Notes on a minibinder for an invasion associated locus B family protein

The surface covered by this binder is a mixed one. An exposed target strand offers backbone for pairing, a proline-rich loop leads into it, an acidic loop leaves it, and a helix carrying basic and greasy side chains lies alongside. The target is an invasion associated locus B family protein from Frigidibacter, and the binder is a 70-residue minibinder. Every structure and every change in binding described here was computed by a model; none was measured.

Target sequence: MPVIPTTLRAAILILACSTAAPAQEAADPPQPQPPLWIIACSNETDPDELLCEVSQSIVMTAQNGQSQRVATLSFARAAGQADTQAFLALPLEVSLTEQAQIAVDGTERATFAWQSCDSSSCYATADVDEAWMAAMRAGTEMTAQFKARDQRDVSFAFQLRDFLRTEQMLP
Starting binder sequence: MEKYLRVEIDEETGEFEEVPLKEIKTYSGLAEVIKELIKSPRFVVEVSVAGDPDNDKIIEIILKALRRLQ

Predicted structure:
């Protein structure tokens, strides 16, 4: 086995299995389904505190086949704690004067507060209350709505498939 | 399709190790494997959740093992 020098970071990637959806009522055609959720755990901030998150990204593919991640929604919890914080990374060129709104299946659940932008994204956070968590566990689609800098309304849709199952796996 | 536990072992170079999930036999064995791959007291570990629920128990064992390493 290789001798591994000190590492500050580890990434676990479980390769997605292609699945067909046979023996169900008529539905979308069978096709490979990439994983929707990534679980990440880290103690980089505090070696005595494991912080775990589940995240979903939206990726846009250009006509030339290149892909770009344009939004990431994450939910983080320290191991053994009940409080959950949400993080949203959105593209540049957003209007920071209006908060991003979250709806689950058309019902408003939360408002994200802008924190900062860097050269890649603008970041916002929200606390997740019990009503929002319950809606996500039972829901189908969650939308983030915000204003672009030119005042256009923009909406990204996140799919809640497997959210309940994934969130319940957190320690 | 082979499923792997992927661990980044050098943040600066992006070097990583992959451990086939089929080689993980017990909870104690999993924790020992992760401990050998992660020799730093600080780490980041990511797990992709596929649409296949057969892996859920293995993922839960991985996450519990990470909790014991801190």
């Amino acid at each position: 086995m290789p001798v591994i020098p000190t590492t500050l970071r580890a990434a676990i990637l479980i390769l997605a299995c292609s699945t067909a959806a046979p023996a169900q009522e008529a539905a979308d055609p069978p096709q490979p389904q990439p994983p929707l959720w990534i679980i990440a755990c880290s103690n980089e901030t505090d070696p005595d505190e494991l912080l775990c998150e589940v995240s979903q990204s939206i990726v846009m593919t250009a006509q030339n086949g290149q892909s770009q991640r344009v939004a990431t929604l994450s939910f983080a919890r320290a191991a053994g704690q009940a409080d959950t914080q949400a993080f949203l990374a959105l593209p540049l060129e957003v209007s920071l004067t209006e908060q991003a709104q979250i709806a689950v299946d058309g019902t408003e659940r939360a408002t994200f507060a802008w924190q900062s932008c860097d050269s890649s994204s603008c970041y916002a956070t929200a606390d997740v209350d019990e009503a929002w968590m319950a809606a996500m566990r039972a829901g189908t689609e969650m939308t983030a709505q915000f204003k672009a800098r030119d005042q256009r309304d923009v909406s990204f849709a996140f799919q809640l498939r497997d959210f309940l199952r994934t969130e319940q796996m957190l320690p | 399709m082979e499923k792997y536990l992927r661990v980044e072992i050098d943040e600066e170079t992006g070097e990583f190790e992959e451990v086939p999930l089929k080689e993980i036999k017990t909870y104690s064995g999993l924790a020992e494997v992760i401990k050998e791959l992660i020799k730093s007291p600080r780490f980041v570990v990511e797990v992709s959740v596929a649409g296949d629920p057969d892996n859920d128990k293995i993922i839960e064992i991985i996450l519990k093992a990470l909790r014991r390493l801190q």

In the starting design, binder strand 3 ran along the target strand, with V45, V47 and V49 pairing backbone to backbone with target C41, I39 and W37. Just before it, binder P41, R42 and F43 met target N43 and E44. Binder helix 2 lay near target M169, and its D56 formed a salt bridge with target R165. Binder Q70, at the chain end, reached target E49 and L50. This was the first baseline.

1. The first change was R42N, in the binder loop before strand 3. My guess is that R42N weakens binding. R42 had hydrogen-bonded through its side chain to the backbone of target E44 and packed against E44 and P47. For N42 the model could not settle on a pose. The shorter side chain probably could not span the same ground, and it gives up a positive charge beside an acidic residue. The baseline stayed as it was.

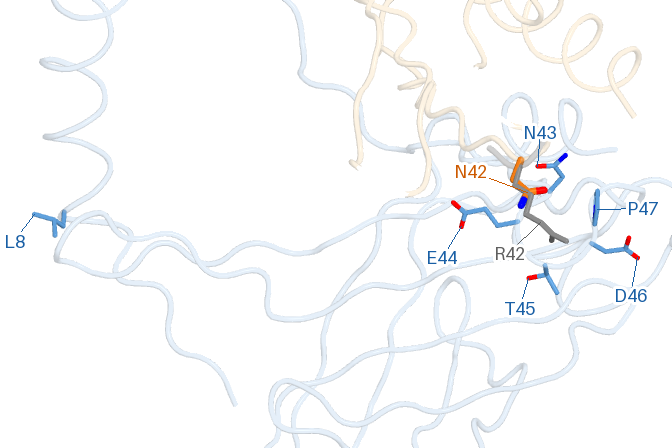
Close-up of R42N, with the old side chain gray, the new one orange and target residues such as N43, E44 and P47 blue. Throughout, dashed lines are the polar contacts of just the one model drawn; some don't hold up in repeat predictions, and the text doesn't count them.

2. The next design carried F43K, one position along the same loop. Our model suggests that F43K hinders recognition of the target. F43 had packed its ring on target N43 and L50, while its backbone bonded with S42 and N43. No reliable placement emerged for K43. A likely reason is that a charged, flexible chain is a poor replacement for an aromatic ring against L50. The baseline was kept.

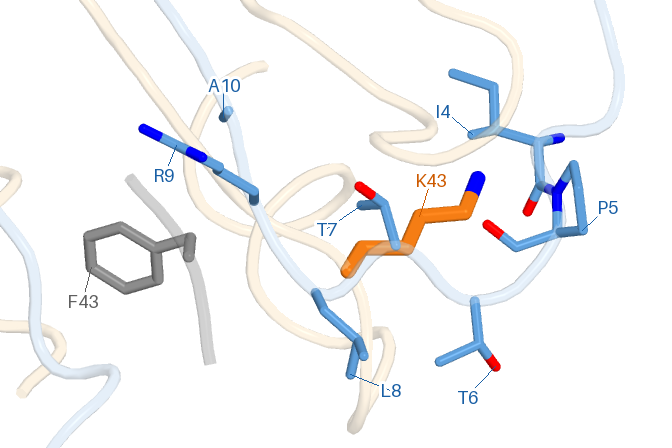
Close-up of F43K, the variant laid onto the earlier design's pose, with target residues including T7, L8 and R9.

3. D52N changed the binder loop between strand 3 and helix 2. Predicted affinity class for D52N: unaltered. D52 had only grazed target R165, and N52 did the same. The binder shifted a little, and S48 lost its packing on target P35. Removing a charge here probably cost little because the contact was so slight, even with a basic residue nearby. With no gain to carry forward, the baseline remained.

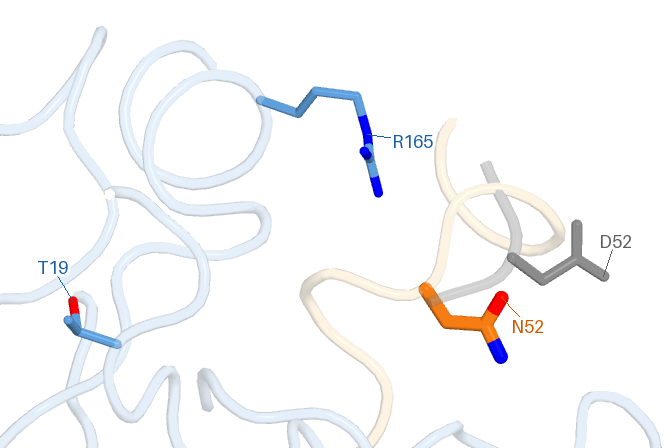
Close-up of D52N, with target residues T19 and R165.

4. Two loop changes came together in P41M/G51S, one on each side of strand 3. P41M/G51S is predicted to leave the hold of the binder on the target looser than the baseline's. P41 had made a backbone hydrogen bond to target N43, and G51 had brushed D162 and R165. Neither M41 nor S51 could be placed with confidence, so the contacts do not explain the loss, and the pair cannot be split into separate effects. The baseline was unchanged.

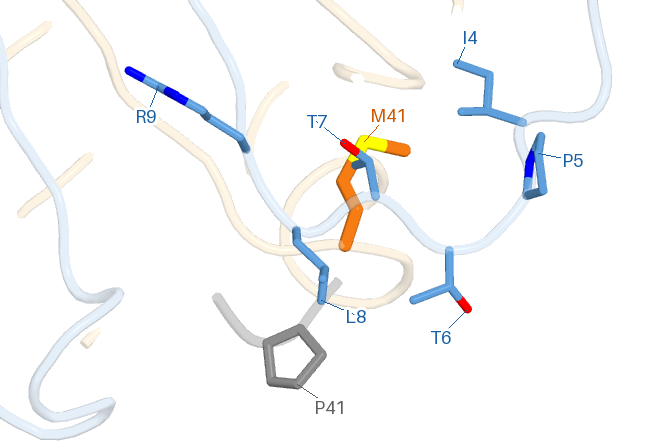
Close-up of P41M, the variant laid onto the earlier design's pose, with target residues including T7, L8 and R9.

5. V47P fell in the middle of binder strand 3. After V47P, the binder is expected to show a loss in affinity relative to the baseline. V47 had paired backbone to backbone with target I39, and the position of P47 stayed uncertain. Proline has no backbone NH to offer, so the change probably disturbed the pairing at the center of the strand. The baseline stood.

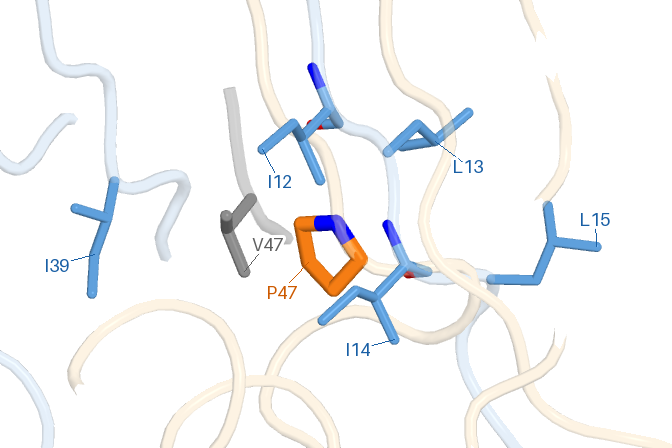
Close-up of V47P, the variant laid onto the earlier design's pose, with target residues including L13, I14 and I39.

6. E46Q changed a neighboring residue on the same strand. The predicted binding outcome for E46Q, with the baseline as the point of comparison, is a loss. E46 had packed on target I38; Q46 is almost the same size but carries no charge, and its pose was unclear. The listed contacts include no charged partner for E46, so they do not say why the charge should matter. The baseline did not move.

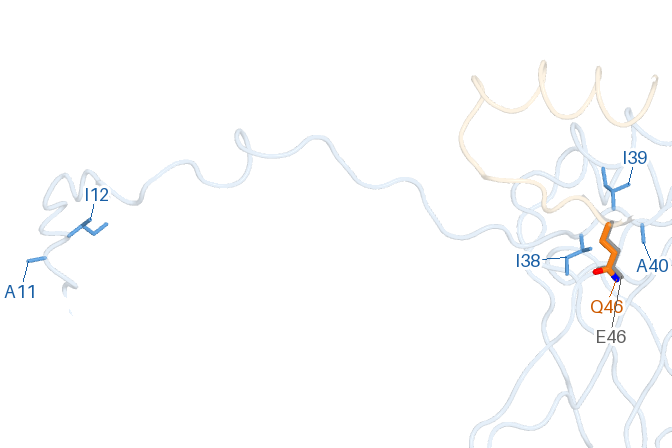
Close-up of E46Q, with target residues including I38, I39 and A40.

7. I38S lay in a binder loop ahead of strand 3, at a residue with no steady contact to the target. My guess is that I38S weakens binding. S38 had no dependable pose either. Since I38 was not gripping the target, its greasy side chain may have been helping to hold the binder's own fold, a job that small, polar serine would do poorly. The baseline was retained.

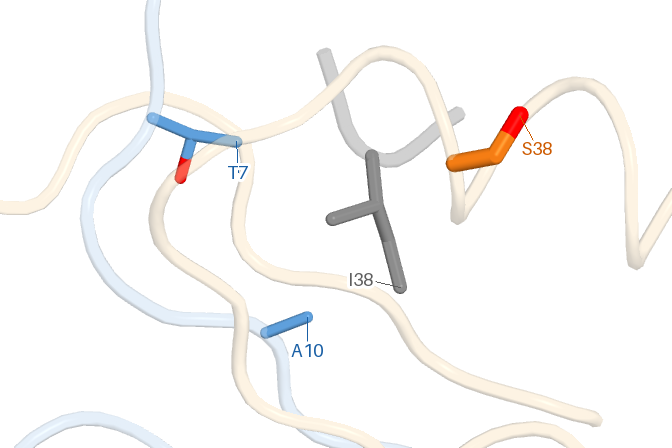
Close-up of I38S, the variant laid onto the earlier design's pose, with target residues T7 and A10.

8. G51Q returned to the loop after strand 3. Our model suggests that G51Q enhances recognition of the target. G51 had only brushed target D162 and R165. Q51 packed on P35, W37 and D162, its side chain hydrogen-bonded to the backbone of L36 and W37, and its own backbone bonded to R165. As the binder shifted, E11 gained packing on E44 and R67 on L50, while V49 lost its pairing with W37. The likely benefit is a polar side chain where there had been none. This design became the new baseline.

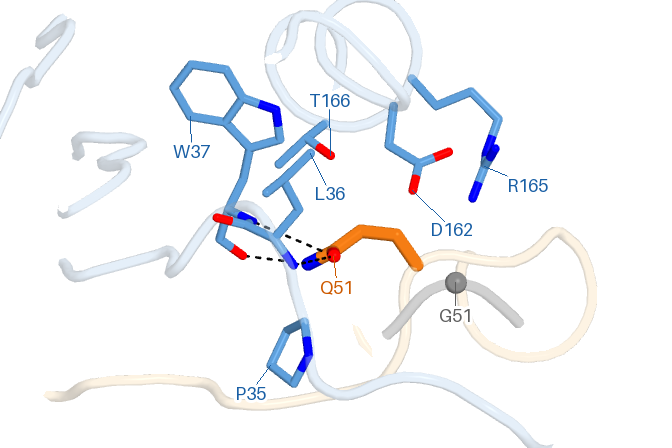
Close-up of G51Q, with target residues including P35, W37, D162 and R165.

9. L66V trimmed a residue on binder helix 2. Predicted affinity class for L66V: badly compromised. L66 had packed on target C41, and V66 could not be positioned with any certainty. Valine is shorter and probably left that greasy contact underfilled. The baseline was still the G51Q design.

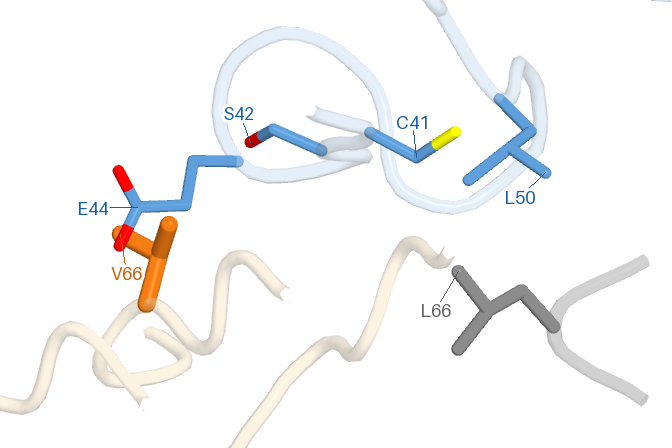
Close-up of L66V, the variant laid onto the earlier design's pose, with target residues including C41, S42 and L50.

10. E8T/Q70L joined a change on binder strand 1 to one at the chain end. E8T/Q70L is predicted to leave the binder's hold looser than the baseline's. E8 had sat near target E44, like charge facing like, and T8 no longer touched the target. Q70 had hydrogen-bonded to the backbone of D48 and packed on D48, E49 and L50; L70 packed on N43, E49 and L50. Elsewhere, E11 lost E44 and R67 lost L50. Those losses may account for the result, but neither change can be blamed alone. The baseline held.

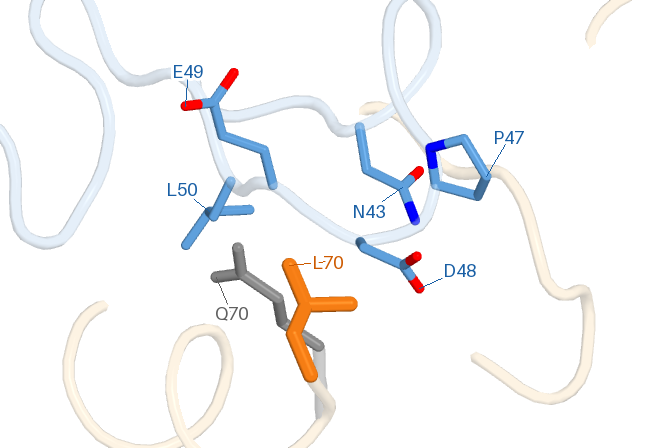
Close-up of Q70L, the old binder laid onto the new pose, with target residues including N43, D48, E49 and L50.

11. S48P put a proline into binder strand 3, next to V47. After S48P, the binder is predicted to show a gain in affinity over the baseline. S48 had barely met target P35 and I38, while P48 packed on P35. M1 also reached P35, E46 packed on A40, and V49 regained its backbone pairing with W37. In exchange, Q51 gave up P35 and its bonds to L36 and W37. Proline probably suits this spot because it sets a rigid nonpolar surface against another proline, and position 48 had no backbone pairing to lose. This design was the new baseline.

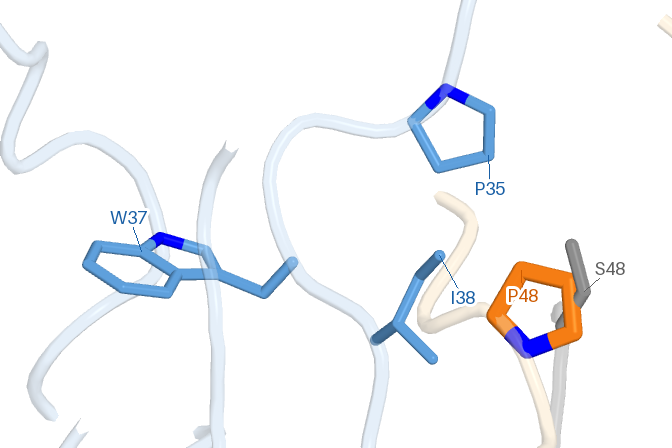
Close-up of S48P, with target residues P35, W37 and I38.

12. M1E/Q51D changed the binder's first residue and the loop after strand 3. The predicted outcome for M1E/Q51D, measured against the baseline, is a loss. M1 had packed on target P34 and P35, and E1 held nothing steadily. Q51 had packed on R161, and D51 only skimmed R165. Swapping a greasy side chain for a charged one beside two prolines may have hurt, but the two effects cannot be separated. The baseline stayed in place.

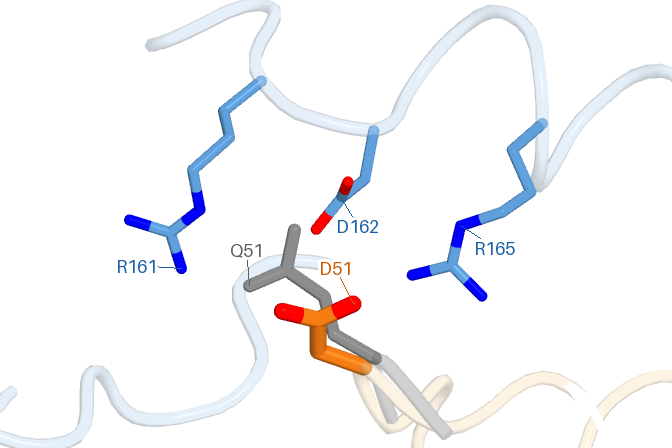
Close-up of Q51D, with target residues R161, D162 and R165.

13. R67A shortened a side chain on binder helix 2. My guess is that R67A weakens binding, and by a wide margin. R67 had only lightly touched target L50 and P171, and A67 actually packed on P171. Around it, though, D56 lost R165, L63 lost M169 and L66 lost C41, while R42, V49 and E60 picked up new packing. The damage probably came from the resettled helix, not from the contact at 67 itself. The baseline persisted.

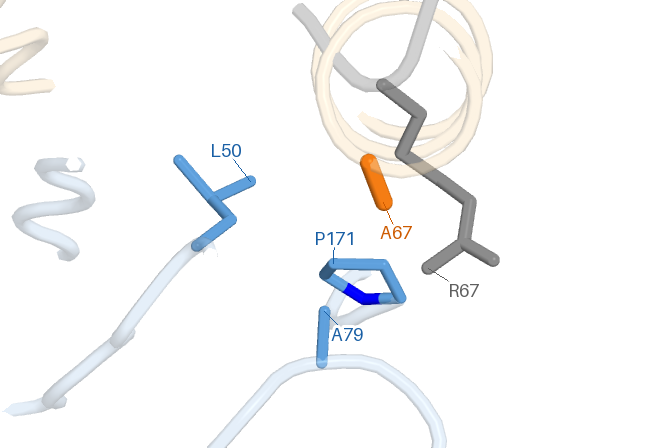
Close-up of R67A, with target residues L50, A79 and P171.

14. E8N tested binder strand 1 on its own. Our model suggests that E8N hinders recognition of the target. E8 had faced target E44 with the same charge, and N8 lightly touched E44 without that charge. Easing a repulsion might have been expected to help, so the contacts do not explain this loss. The baseline carried on.

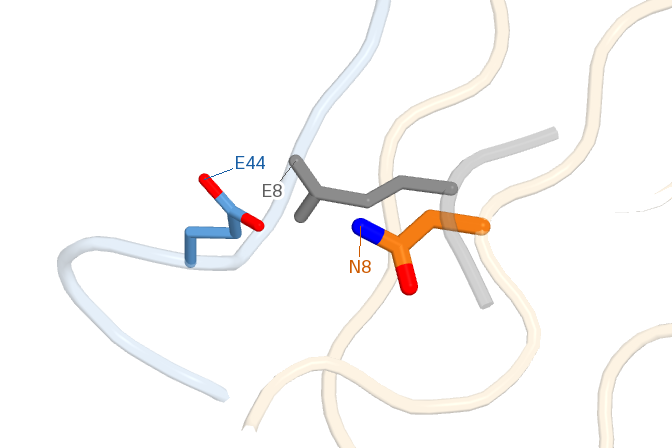
Close-up of E8N, with target residue E44.

15. Q70R changed the binder's last residue. Predicted affinity class for Q70R: severely compromised. Q70 had hydrogen-bonded to target N43 and packed on L50, whereas R70 found no trustworthy pose. Target D48 and E49 are close by, so charge alone would have favored arginine; perhaps its bulk and polarity sat badly against L50. The baseline was not replaced.

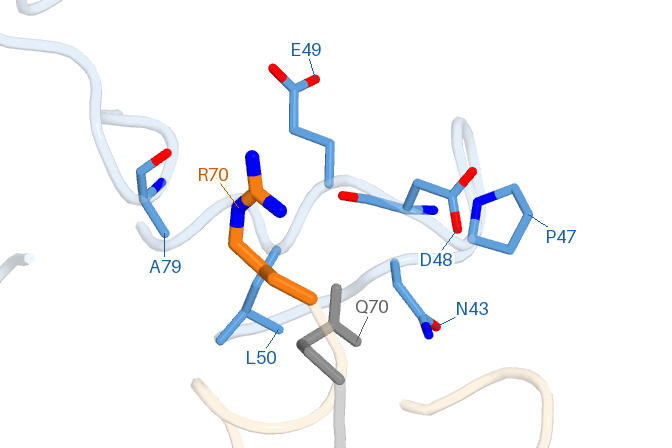
Close-up of Q70R, the variant laid onto the earlier design's pose, with target residues including N43, D48, E49 and L50.

16. R42A/Q70L changed both binder positions that faced the acidic loop. R42A/Q70L is predicted to leave the binder's hold far tighter than the baseline's. R42 had hydrogen-bonded to the backbone of E44 and packed on E44 and P47; A42 kept only the packing on E44. Q70 had bonded to N43 and packed on L50; L70 packed on N43, D48 and E49. I59 gained I39 and L66 gained L50, while P41 lost its bond to N43 and L63 lost M169. The added greasy packing may be the source of the gain, but the credit belongs to the pair. This design became the baseline.

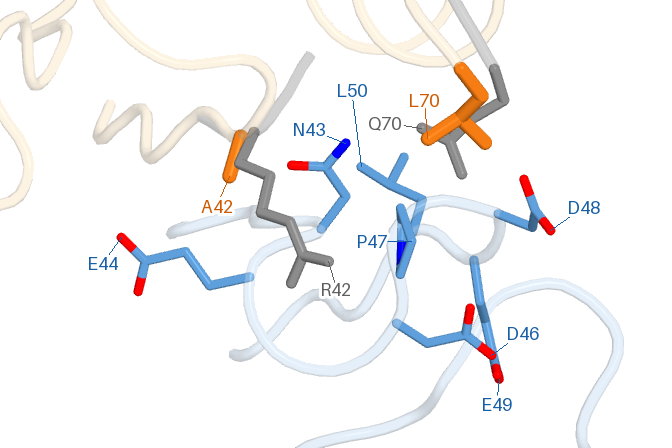
Close-up of R42A/Q70L, with target residues including N43, E44, D48, E49 and L50.

17. V44I enlarged a residue near the start of binder strand 3. After V44I, the binder is expected to show a large loss in affinity relative to the baseline. V44 had packed on target S42 and E44, and I44 packed on the same two, with L70 also gaining L50. Nothing in the contacts accounts for the drop; the extra carbon may simply have been too much for a close fit. The baseline was untouched.

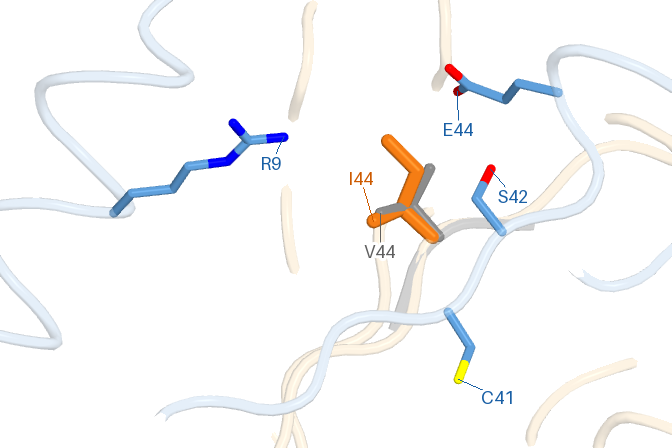
Close-up of V44I, the old binder laid onto the new pose, with target residues including C41, S42 and E44.

18. E60K reversed a charge on binder helix 2. The predicted binding outcome for E60K, against the baseline, is a heavy loss. E60 had made no steady contact, and K60 packed on target M169. The binder shifted, however: I59 lost I39, L66 lost C41 and L70 lost D48, although L70 gained L50. One new contact probably did not repay the greasy ones given up. The baseline again stood.

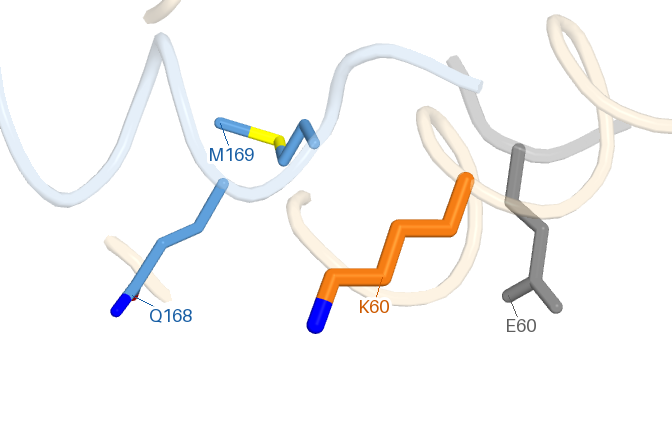
Close-up of E60K, with target residues Q168 and M169.

The best design overall was therefore the R42A/Q70L design, which also carried G51Q and S48P. It is predicted to bind far more strongly than the starting design, and its modelled interface is a confident one.

Final binder sequence: MEKYLRVEIDEETGEFEEVPLKEIKTYSGLAEVIKELIKSPAFVVEVPVAQDPDNDKIIEIILKALRRLL

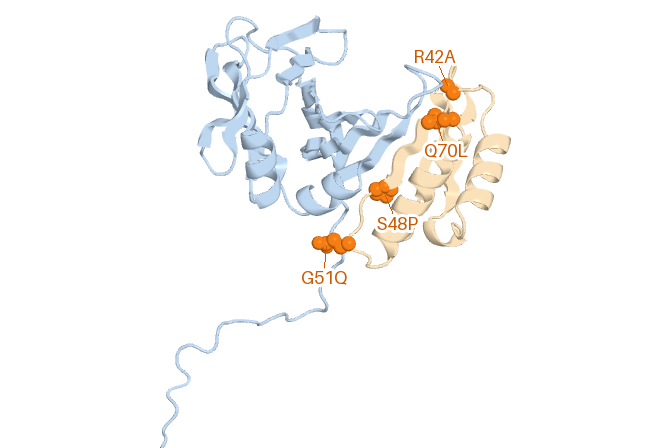
The whole final complex, target pale blue and binder pale orange, with the side chains that differ from the start as orange spheres.

What does this target want from a binder? The predictions favor a strand laid along target W37, I39 and C41, paired through the backbone at binder V45, V47 and V49. Proline was unfavorable at 47, which pairs, but favorable at 48, which packs on target P35. Position 44 is best left as valine, and E46 is best left charged, though the contacts explain neither preference.

Beside the strand, position 43 favors an aromatic ring over lysine. Position 51 favors glutamine over glycine; serine and aspartate did worse there, but each was tried only alongside another change. On binder helix 2, the predictions favor keeping L66 at full length against target C41, and D56 paired with target R165. They also favor keeping R67 and E60, whose replacements disturbed their neighbors' contacts.

Around the acidic loop, the lesson is less tidy. Alanine at 42 and leucine at 70 did very well together, yet asparagine at 42 did worse, and so did leucine at 70 when paired with E8T. Arginine at 70 was poor, so adding positive charge near acidic residues is no sure gain. E8 is best kept, despite its like-charged neighbor. Above all, the predictions warn against judging a change by its own new contact: what happens to the rest of the interface can matter more.